Side-chain changes in a minibinder against a TNase-like protein

A tryptophan on one of the target's helices is the landmark of this site, in a hydrophobic patch it shares with tyrosine, leucine, isoleucine and cysteine. The target was a TNase-like domain-containing protein from Alphaproteobacteria, possibly a single domain of it. All structures here were computed, so every effect on binding is a prediction and none a measurement.

Target sequence: MTSPAAAPAQSLAAGACRAIDGDTLRCGEERVRLLGIDAAEKKGHCRQGRVCAPGNPEAHRAALQRLVSARITIMPVKRDRYGRMVAIVQSAGGINLSCAMLAEGASYVARWDDRKMIWRSCASTVRRANHL

Starting binder: ESAEEILKRFKKIIKEMKKDYKLIKKIASKKYPSEVRKIKRALKNAIKLYKIAKRLAKKDPNSPEFKEAVENYQKVAINFFAIVQIVLSRLEQ

Predicted structure:
């Protein structure tokens, strides 16, 4: 099977998506999961056992909602086993939303960070690359 | 990747974090004091977790405790850089 290139980035107008929680958007019929992070979850809504991602779930959802109130760009990476599009999502001005949610206290999950794209976006370019 | 390689990389990352904290403290303390405090706290926590991981690796580098310390270090380190990136972005606006 030929390996498909990553799907092309999509620019979506302000308000095209709403935050379901701190790491998942609904954009029309599509569910979009932010690459590499796990936002806080209500008790009982995380995987069986005990370890829910820490933090305030509504605070994380509200933070993501504020970030998507402006134009965003979605760069699909893959689909997960639940059919969600896992993506890099950027706000206007190029802020990676996974990185912004990490600043809000979402948990980094290294094994979900395909090719360390989130790590590199947050960690390696800030000082020397851009003088932003 | 071996435990030794992981710890070497973590030590290098801590050196980078210290440089970034010095810069952010200098340029952002007046306008973003809360963020500077969070960055300082994350740096201290990363150093603590590095020391814990180093001790655990000497005992048993294959232990679940070592793996957990590594994961926690990564979470704290990327949180540090995420806050730094957001602060720098805001200062440029």
């Amino acid at each position: 099977m030929t390996s498909p290139a990553a799907a092309p980035a999509q620019s979506l107008a302000a308000g095209a998506c709403r935050a379901i929680d701190g790491d998942t958007l609904r954009c029309g019929e599509e569910r979009v999961r932010l690459l590499g992070i796990d936002a806080a979850e209500k008790k009982g809504h995380c995987r069986q056992g005990r370890v829910c991602a820490p933090g305030n779930p509504e605070a994380h959802r509200a933070a993501l909602q504020r970030l998507v109130s402006a134009r965003i760009t979605i760069m699909p990476v893959k689909r997960d086993r639940y059919g969600r599009m896992v993506a890099i999502v950027q706000s206007a001005g190029g802020i990676n939303l996974s990185c912004a949610m990490l600043a809000e206290g979402a948990s980094y999950v290294a094994r979900w960070d395909d090719r360390k794209m989130i790590w590199r976006s947050c960690a390696s370019t800030v000082r020397r690359a851009n003088h932003l | 990747e071996s435990a030794e390689e992981i710890l070497k990389r973590f030590k290098k990352i801590i050196k980078e974090m210290k440089k970034d904290y010095k810069l952010i403290k200098k340029i952002a303390s007046k306008k973003y004091p809360s963020e500077v405090r969070k960055i300082k706290r994350a740096l201290k926590n990363a150093i603590k977790l590095y020391k814990i991981a180093k001790r655990l690796a000497k005992k048993d580098p294959n232990s679940p405790e070592f793996k957990e310390a590594v994961e926690n270090y990564q979470k704290v380190a990327i949180n540090f850089f995420a806050i730094v990136q957001i602060v720098l972005s805001r200062l440029e606006q």

The 93-residue binder began with its third helix across the site. Its Ile78 lay against the target's Leu102, Tyr108, Ile118, Trp119 and Cys122, while Ile13 reached Trp119 from the first helix. Throughout, residues numbered up to 93 are the binder's, and higher numbers are the target's.

1. The changes p.Lys75Gln and p.Ala82Leu gave much lower predicted affinity than the starting design. Both were in the third helix, where Lys75 had rested on Tyr108 and Ala82 on Cys99, Leu102 and Ala103. No reliable binding pose emerged. Leucine may have crowded a space suited to alanine, but the two effects could not be separated.

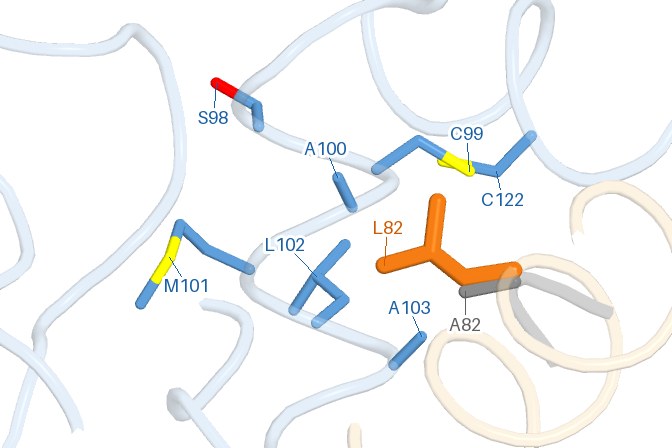
The p.Ala82Leu change, overlaid on the earlier pose near Cys99, Leu102 and Ala103, with the old side chain gray, the new one orange and target residues blue. Here and below, any dashes link polar atoms that lie close in one sampled model; the text follows the consensus of the predictions, so the two can differ.

2. With p.Phe81Val and p.Gln85Glu, predicted affinity fell far below that of the start. Phe81 had packed against Ala123, and Gln85 had hydrogen-bonded to the backbone of Ser121. The new complex could not be placed with confidence. Valine has less reach and favors helices less, while glutamate lacks glutamine's hydrogen-bond donor; either could have mattered.

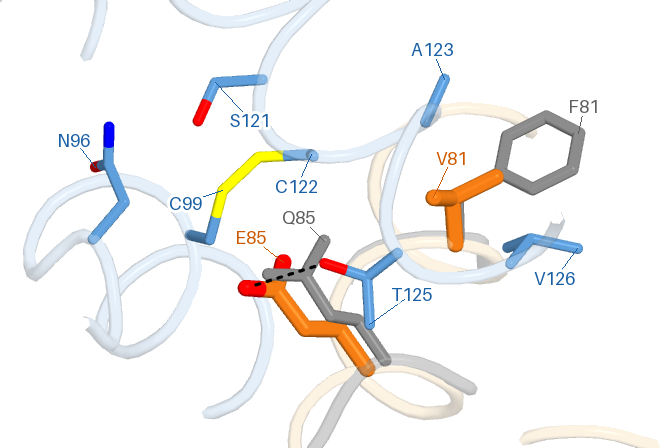
The p.Phe81Val and p.Gln85Glu changes beside Ser121, Cys122 and Ala123.

3. On its own, p.Ile78Val lowered predicted affinity sharply. Valine kept Leu102, Tyr108 and Trp119 but no longer reached Ile118 or Cys122. Lys75 also left Tyr108, Phe81 moved from Ala123 to Trp119, and Gln85 gained a hydrogen bond to the Cys122 backbone. Such a cost for one carbon suggested that the patch needed a close fit.

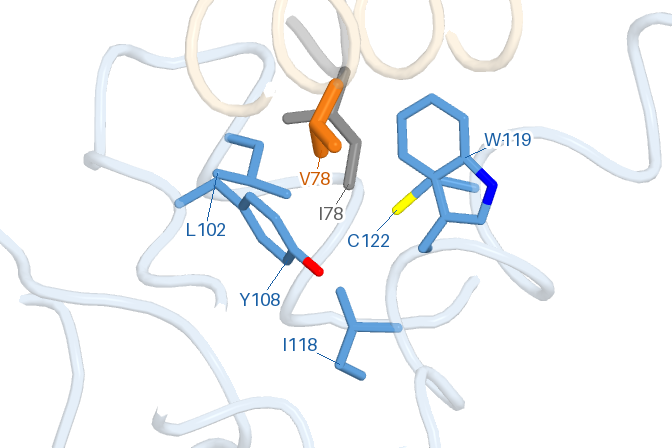
The p.Ile78Val change among Leu102, Tyr108, Ile118, Trp119 and Cys122.

4. For p.Ile78Lys, predicted affinity was much lower. Isoleucine's packing in the middle of the patch gave way to an uncertain pose. Lysine probably brought both the wrong shape and a charge that would be costly to bury among these nonpolar side chains.

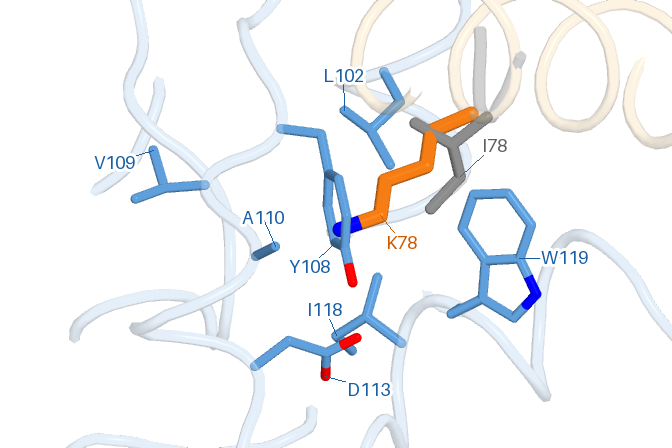
The p.Ile78Lys change, overlaid on the earlier pose near Leu102, Tyr108 and Trp119.

5. Pairing p.Lys75Pro with p.Leu88Ala left predicted affinity far lower. Pro75 did not keep lysine's contact with Tyr108. Further along the helix, Leu88 had had no consistent partner, and Ala88 only grazed Leu132. Proline tends to disrupt helices and was the likelier cause, though it was not tested alone.

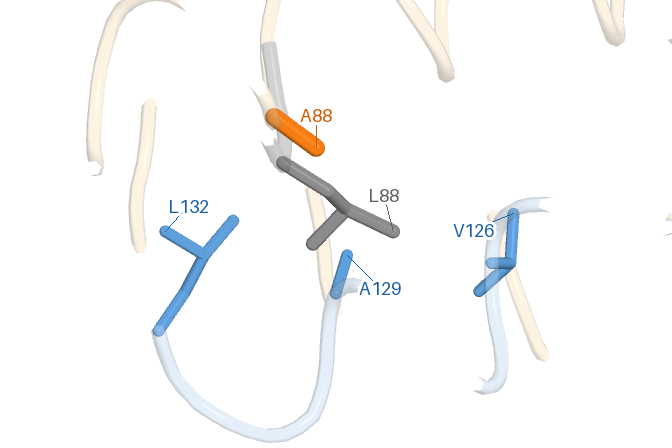
The p.Leu88Ala change near Val126, Ala129 and Leu132.

6. The single change p.Lys75Met brought a large drop in predicted affinity. Lysine had lain against Tyr108, whereas the methionine design had no dependable pose. Methionine is similarly long and flexible, so a chain able to cover the ring was apparently not enough. The charged tip may have mattered, although no specific bond to it was seen.

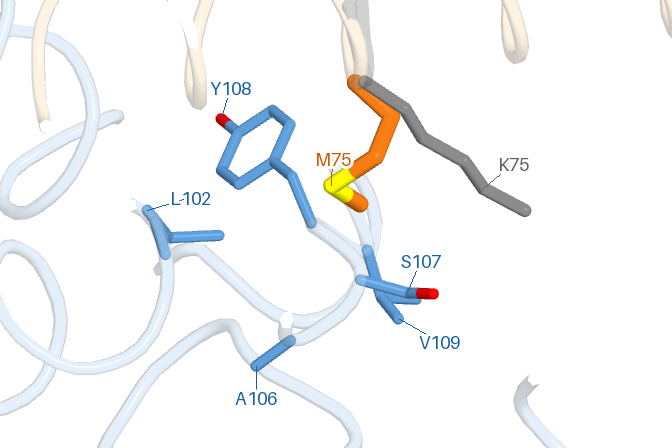
The p.Lys75Met change, overlaid on the earlier pose near Ser107 and Tyr108.

7. Predicted affinity was far lower with p.Gln74Leu and p.Ile78Phe. The original residues, a helical turn apart, had both packed on Tyr108, and their replacements yielded no convincing complex. A rigid ring may not have fitted where Ile78 sat, but the loss of polar Gln74 could also have contributed.

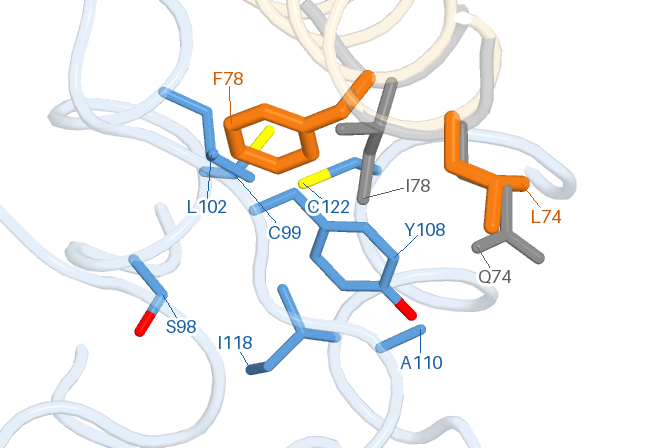
The p.Gln74Leu and p.Ile78Phe changes, overlaid on the earlier pose near Leu102, Tyr108 and Ile118.

8. In the first helix, p.Leu23Asp resulted in much lower predicted affinity. Leu23 had made no lasting contact with the target, yet the aspartate design lacked a reliable pose. The contacts did not explain this. Aspartate might have weakened the helix or its packing within the binder.

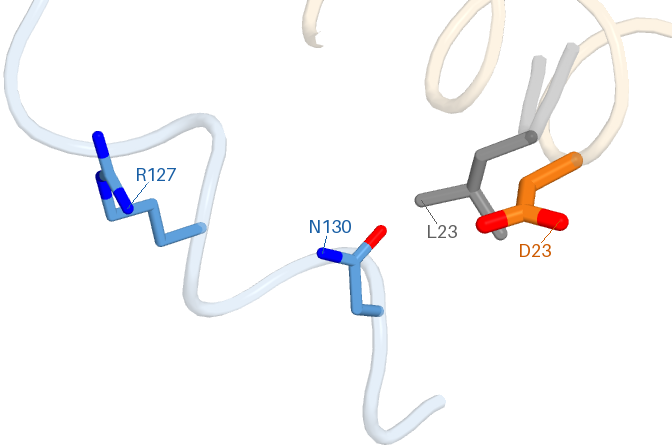
The p.Leu23Asp change near Arg127 and Asn130.

9. With p.Phe81Lys, predicted affinity was lower. Phenylalanine had packed against Ala123, while lysine merely brushed Cys122 and Ala123. A flexible, charged side chain seemed a poorer cover for this nonpolar surface.

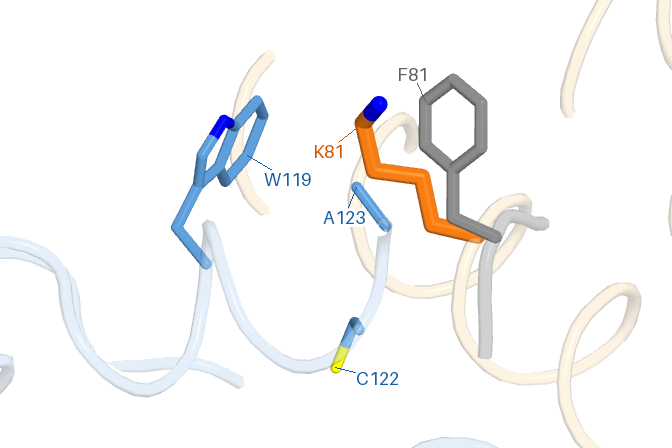
The p.Phe81Lys change beside Trp119, Cys122 and Ala123.

10. The change p.Ile83Leu made predicted affinity much lower. Ile83 had packed on Ala103, and with leucine the binder's placement became uncertain. The two side chains share size and hydrophobicity, so branching may have mattered, at the interface or inside the binder. That small contact did not account for so large a loss.

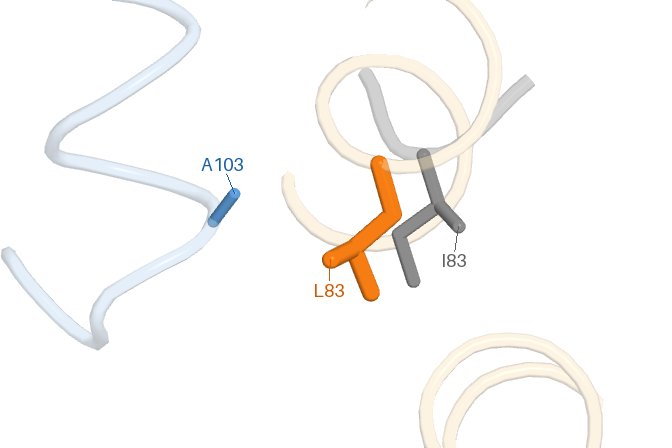
The p.Ile83Leu change next to Ala103.

11. Together, p.Ile13Trp and p.Glu92Tyr gave lower predicted affinity. Trp13 packed on Trp119 as isoleucine had, and Tyr92, near the end of the third helix, kept glutamate's contact with Leu132. Gln74, however, lost Tyr108. The larger rings found no new partners and may have nudged the binder. The starting sequence remained the best design so far.

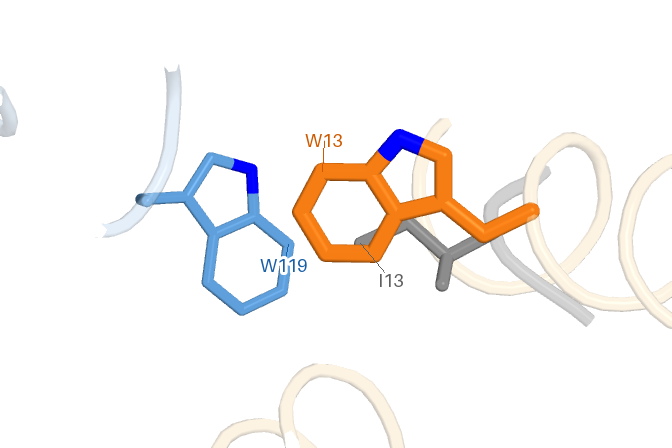
The p.Ile13Trp change against Trp119.

12. The combination of p.Asp20Arg and p.Asn79Gln gave higher predicted affinity. In the first helix, Asp20 had had no steady partner, whereas the longer arginine packed on Ala129. Gln79 gave up asparagine's hydrogen bond to the Leu102 backbone and only lightly touched Leu102, Ala103 and Gly105. Ile86 also lost Ala100. Arginine's reach was a plausible source of the gain, but neither change was isolated. Both were carried forward in what became the best design so far.

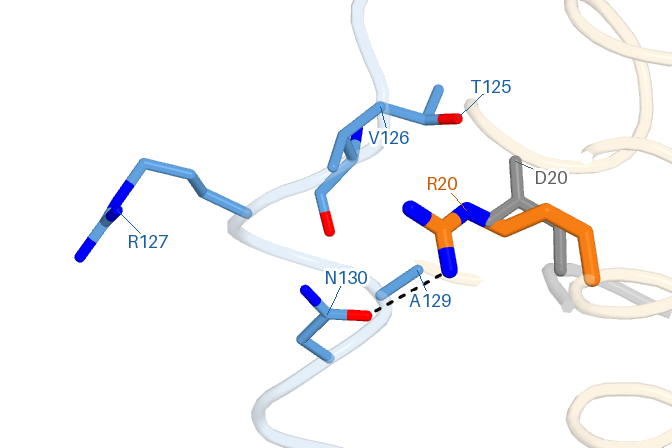
The p.Asp20Arg change near Thr125, Val126 and Ala129.

13. Adding p.Ala82Val and p.Leu88Met to that design lowered predicted affinity greatly. Ala82 had packed on Leu102 and Ala103; valine met Cys99 and Ala103, with the binder in a different pose. Position 88 had no regular partner before or after. Extra bulk at 82 may have displaced the helix, though methionine could not be excluded as a cause.

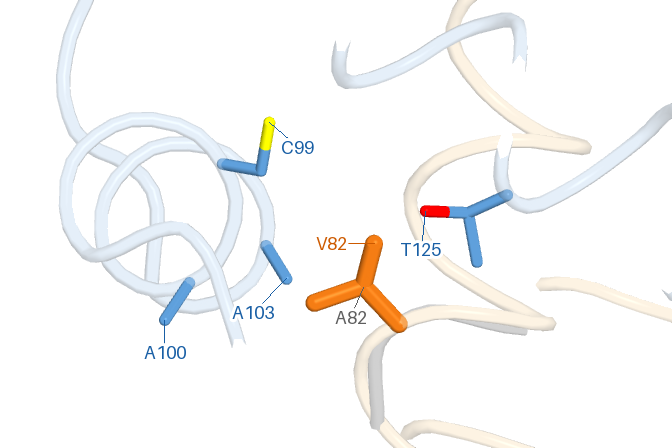
The p.Ala82Val change near Cys99, Ala100 and Ala103, with the old binder overlaid on the new pose.

14. For p.Lys75Val with p.Phe81Val, predicted affinity was far below the best design so far. The old residues had rested on Tyr108 and Ala123 respectively, and the new design had no trustworthy pose. Short, branched valines could have both missed those partners and weakened the third helix.

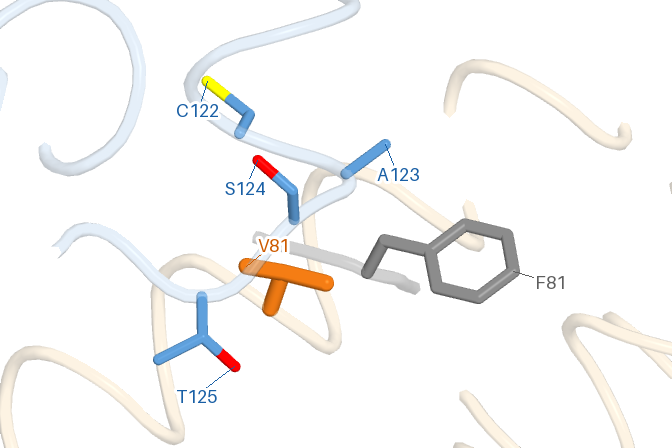
The p.Phe81Val change near Cys122, Ala123 and Thr125.

15. The changes p.Phe81Tyr and p.Ala82Asp led to much lower predicted affinity. Phe81 had covered Ala123, and Ala82 had sat against Leu102 and Ala103; afterwards no pose was well supported. Aspartate would put a charge against nonpolar residues, which seemed more disruptive than tyrosine's hydroxyl, but the pair left this unresolved.

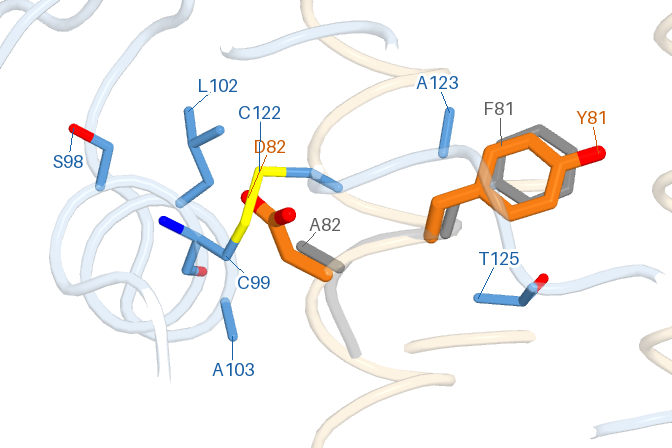
The p.Phe81Tyr and p.Ala82Asp changes, overlaid on the earlier pose near Leu102, Ala103 and Ala123.

16. With p.Arg20Met and p.Leu23Phe, predicted affinity was about the same. Met20 packed on Thr125 and Val126 in place of arginine's Ala129, Phe23 reached Leu132 where leucine had had no steady partner, and Ala77 gained Trp119. This edge appeared to accept nonpolar packing too, but the added contacts brought no clear benefit. Neither change was kept.

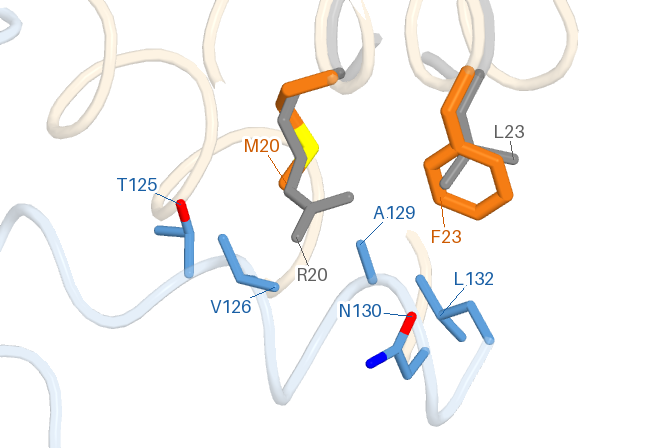
The p.Arg20Met and p.Leu23Phe changes near Thr125, Val126 and Leu132.

17. Introducing p.Lys75Trp and p.Glu92Trp drove predicted affinity much lower. Lys75 had packed on Tyr108, while Glu92 only skimmed Arg128 in the best design so far. The modelled pose became unreliable. The result fitted the earlier losses on replacing Lys75, although removing a negative charge near Arg128 might have added to it.

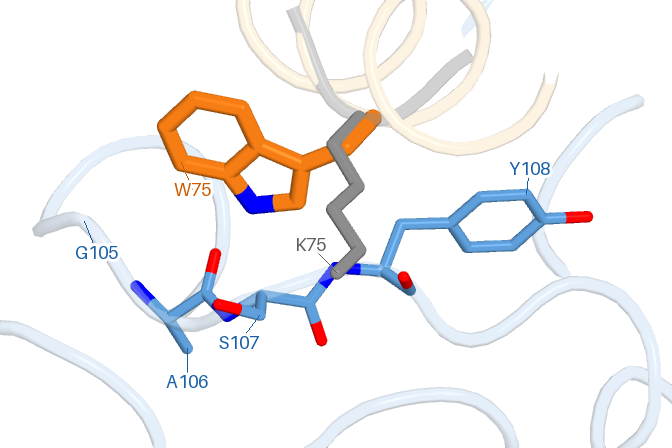
The p.Lys75Trp change, overlaid on the earlier pose near Gly105, Ser107 and Tyr108.

18. Predicted affinity was higher with p.Phe81Leu. Phenylalanine had packed on Ala123, and leucine reached both Ala123 and Trp119. Ile13 regained Trp119, Ile86 regained Ala100, and Arg20 formed a hydrogen bond to the Ala123 backbone. A smaller, still hydrophobic side chain that favors helices probably let the binder settle more closely. The change was kept.

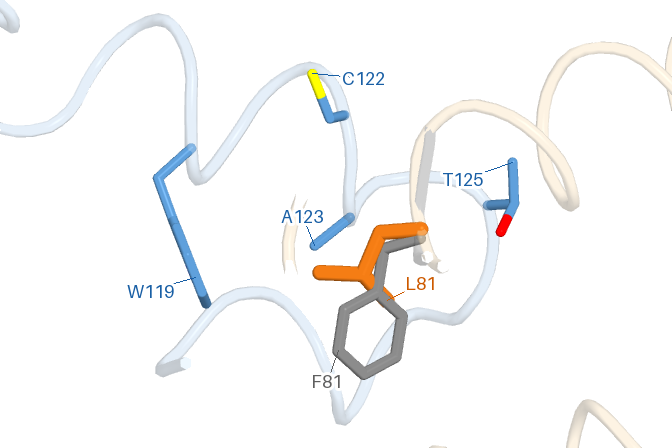
The p.Phe81Leu change among Trp119, Cys122, Ala123 and Thr125.

Design 18 was the best overall. It carried p.Asp20Arg, p.Asn79Gln and p.Phe81Leu, with a confidently modelled interface and much higher predicted affinity than the start.

Final binder: ESAEEILKRFKKIIKEMKKRYKLIKKIASKKYPSEVRKIKRALKNAIKLYKIAKRLAKKDPNSPEFKEAVENYQKVAIQFLAIVQIVLSRLEQ

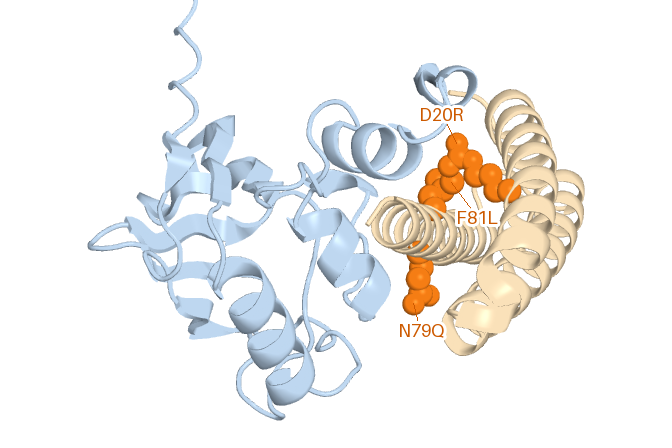
The whole final complex, with the target pale blue, the binder pale orange and the side chains that differ from the start as orange spheres.

The predictions favored a closely fitted hydrophobic center: isoleucine at binder position 78, against the target's Leu102, Tyr108, Ile118, Trp119 and Cys122, and leucine at 81, against Trp119 and Ala123. Ile13 and Gln74 added packing on Trp119, and Gln74 and Lys75 covered Tyr108. Around Ala103, they favored a small alanine at 82 and isoleucine at 83, with Ile86 on Ala100. The evidence for Ala82 came only from paired changes.

At the rim, the favored design used long polar side chains. Arg20 hydrogen-bonded to Thr125 and the Ala123 backbone, and Gln85 to the Ser121 backbone, while Gln85 and Leu88 packed on Thr125. Methionine at 20 did about as well as arginine when paired with Phe23. The binder's Arg9 lay near the target's Lys116, a possible repulsion that went untested.

The predictions argued against shortening Ile78, placing lysine at 78 or 81 or aspartate at 23, enlarging Ala82, and replacing Lys75 or Ile83 even with similar side chains. Designs that added aromatic bulk brought no gain; close fit appeared to matter more than size.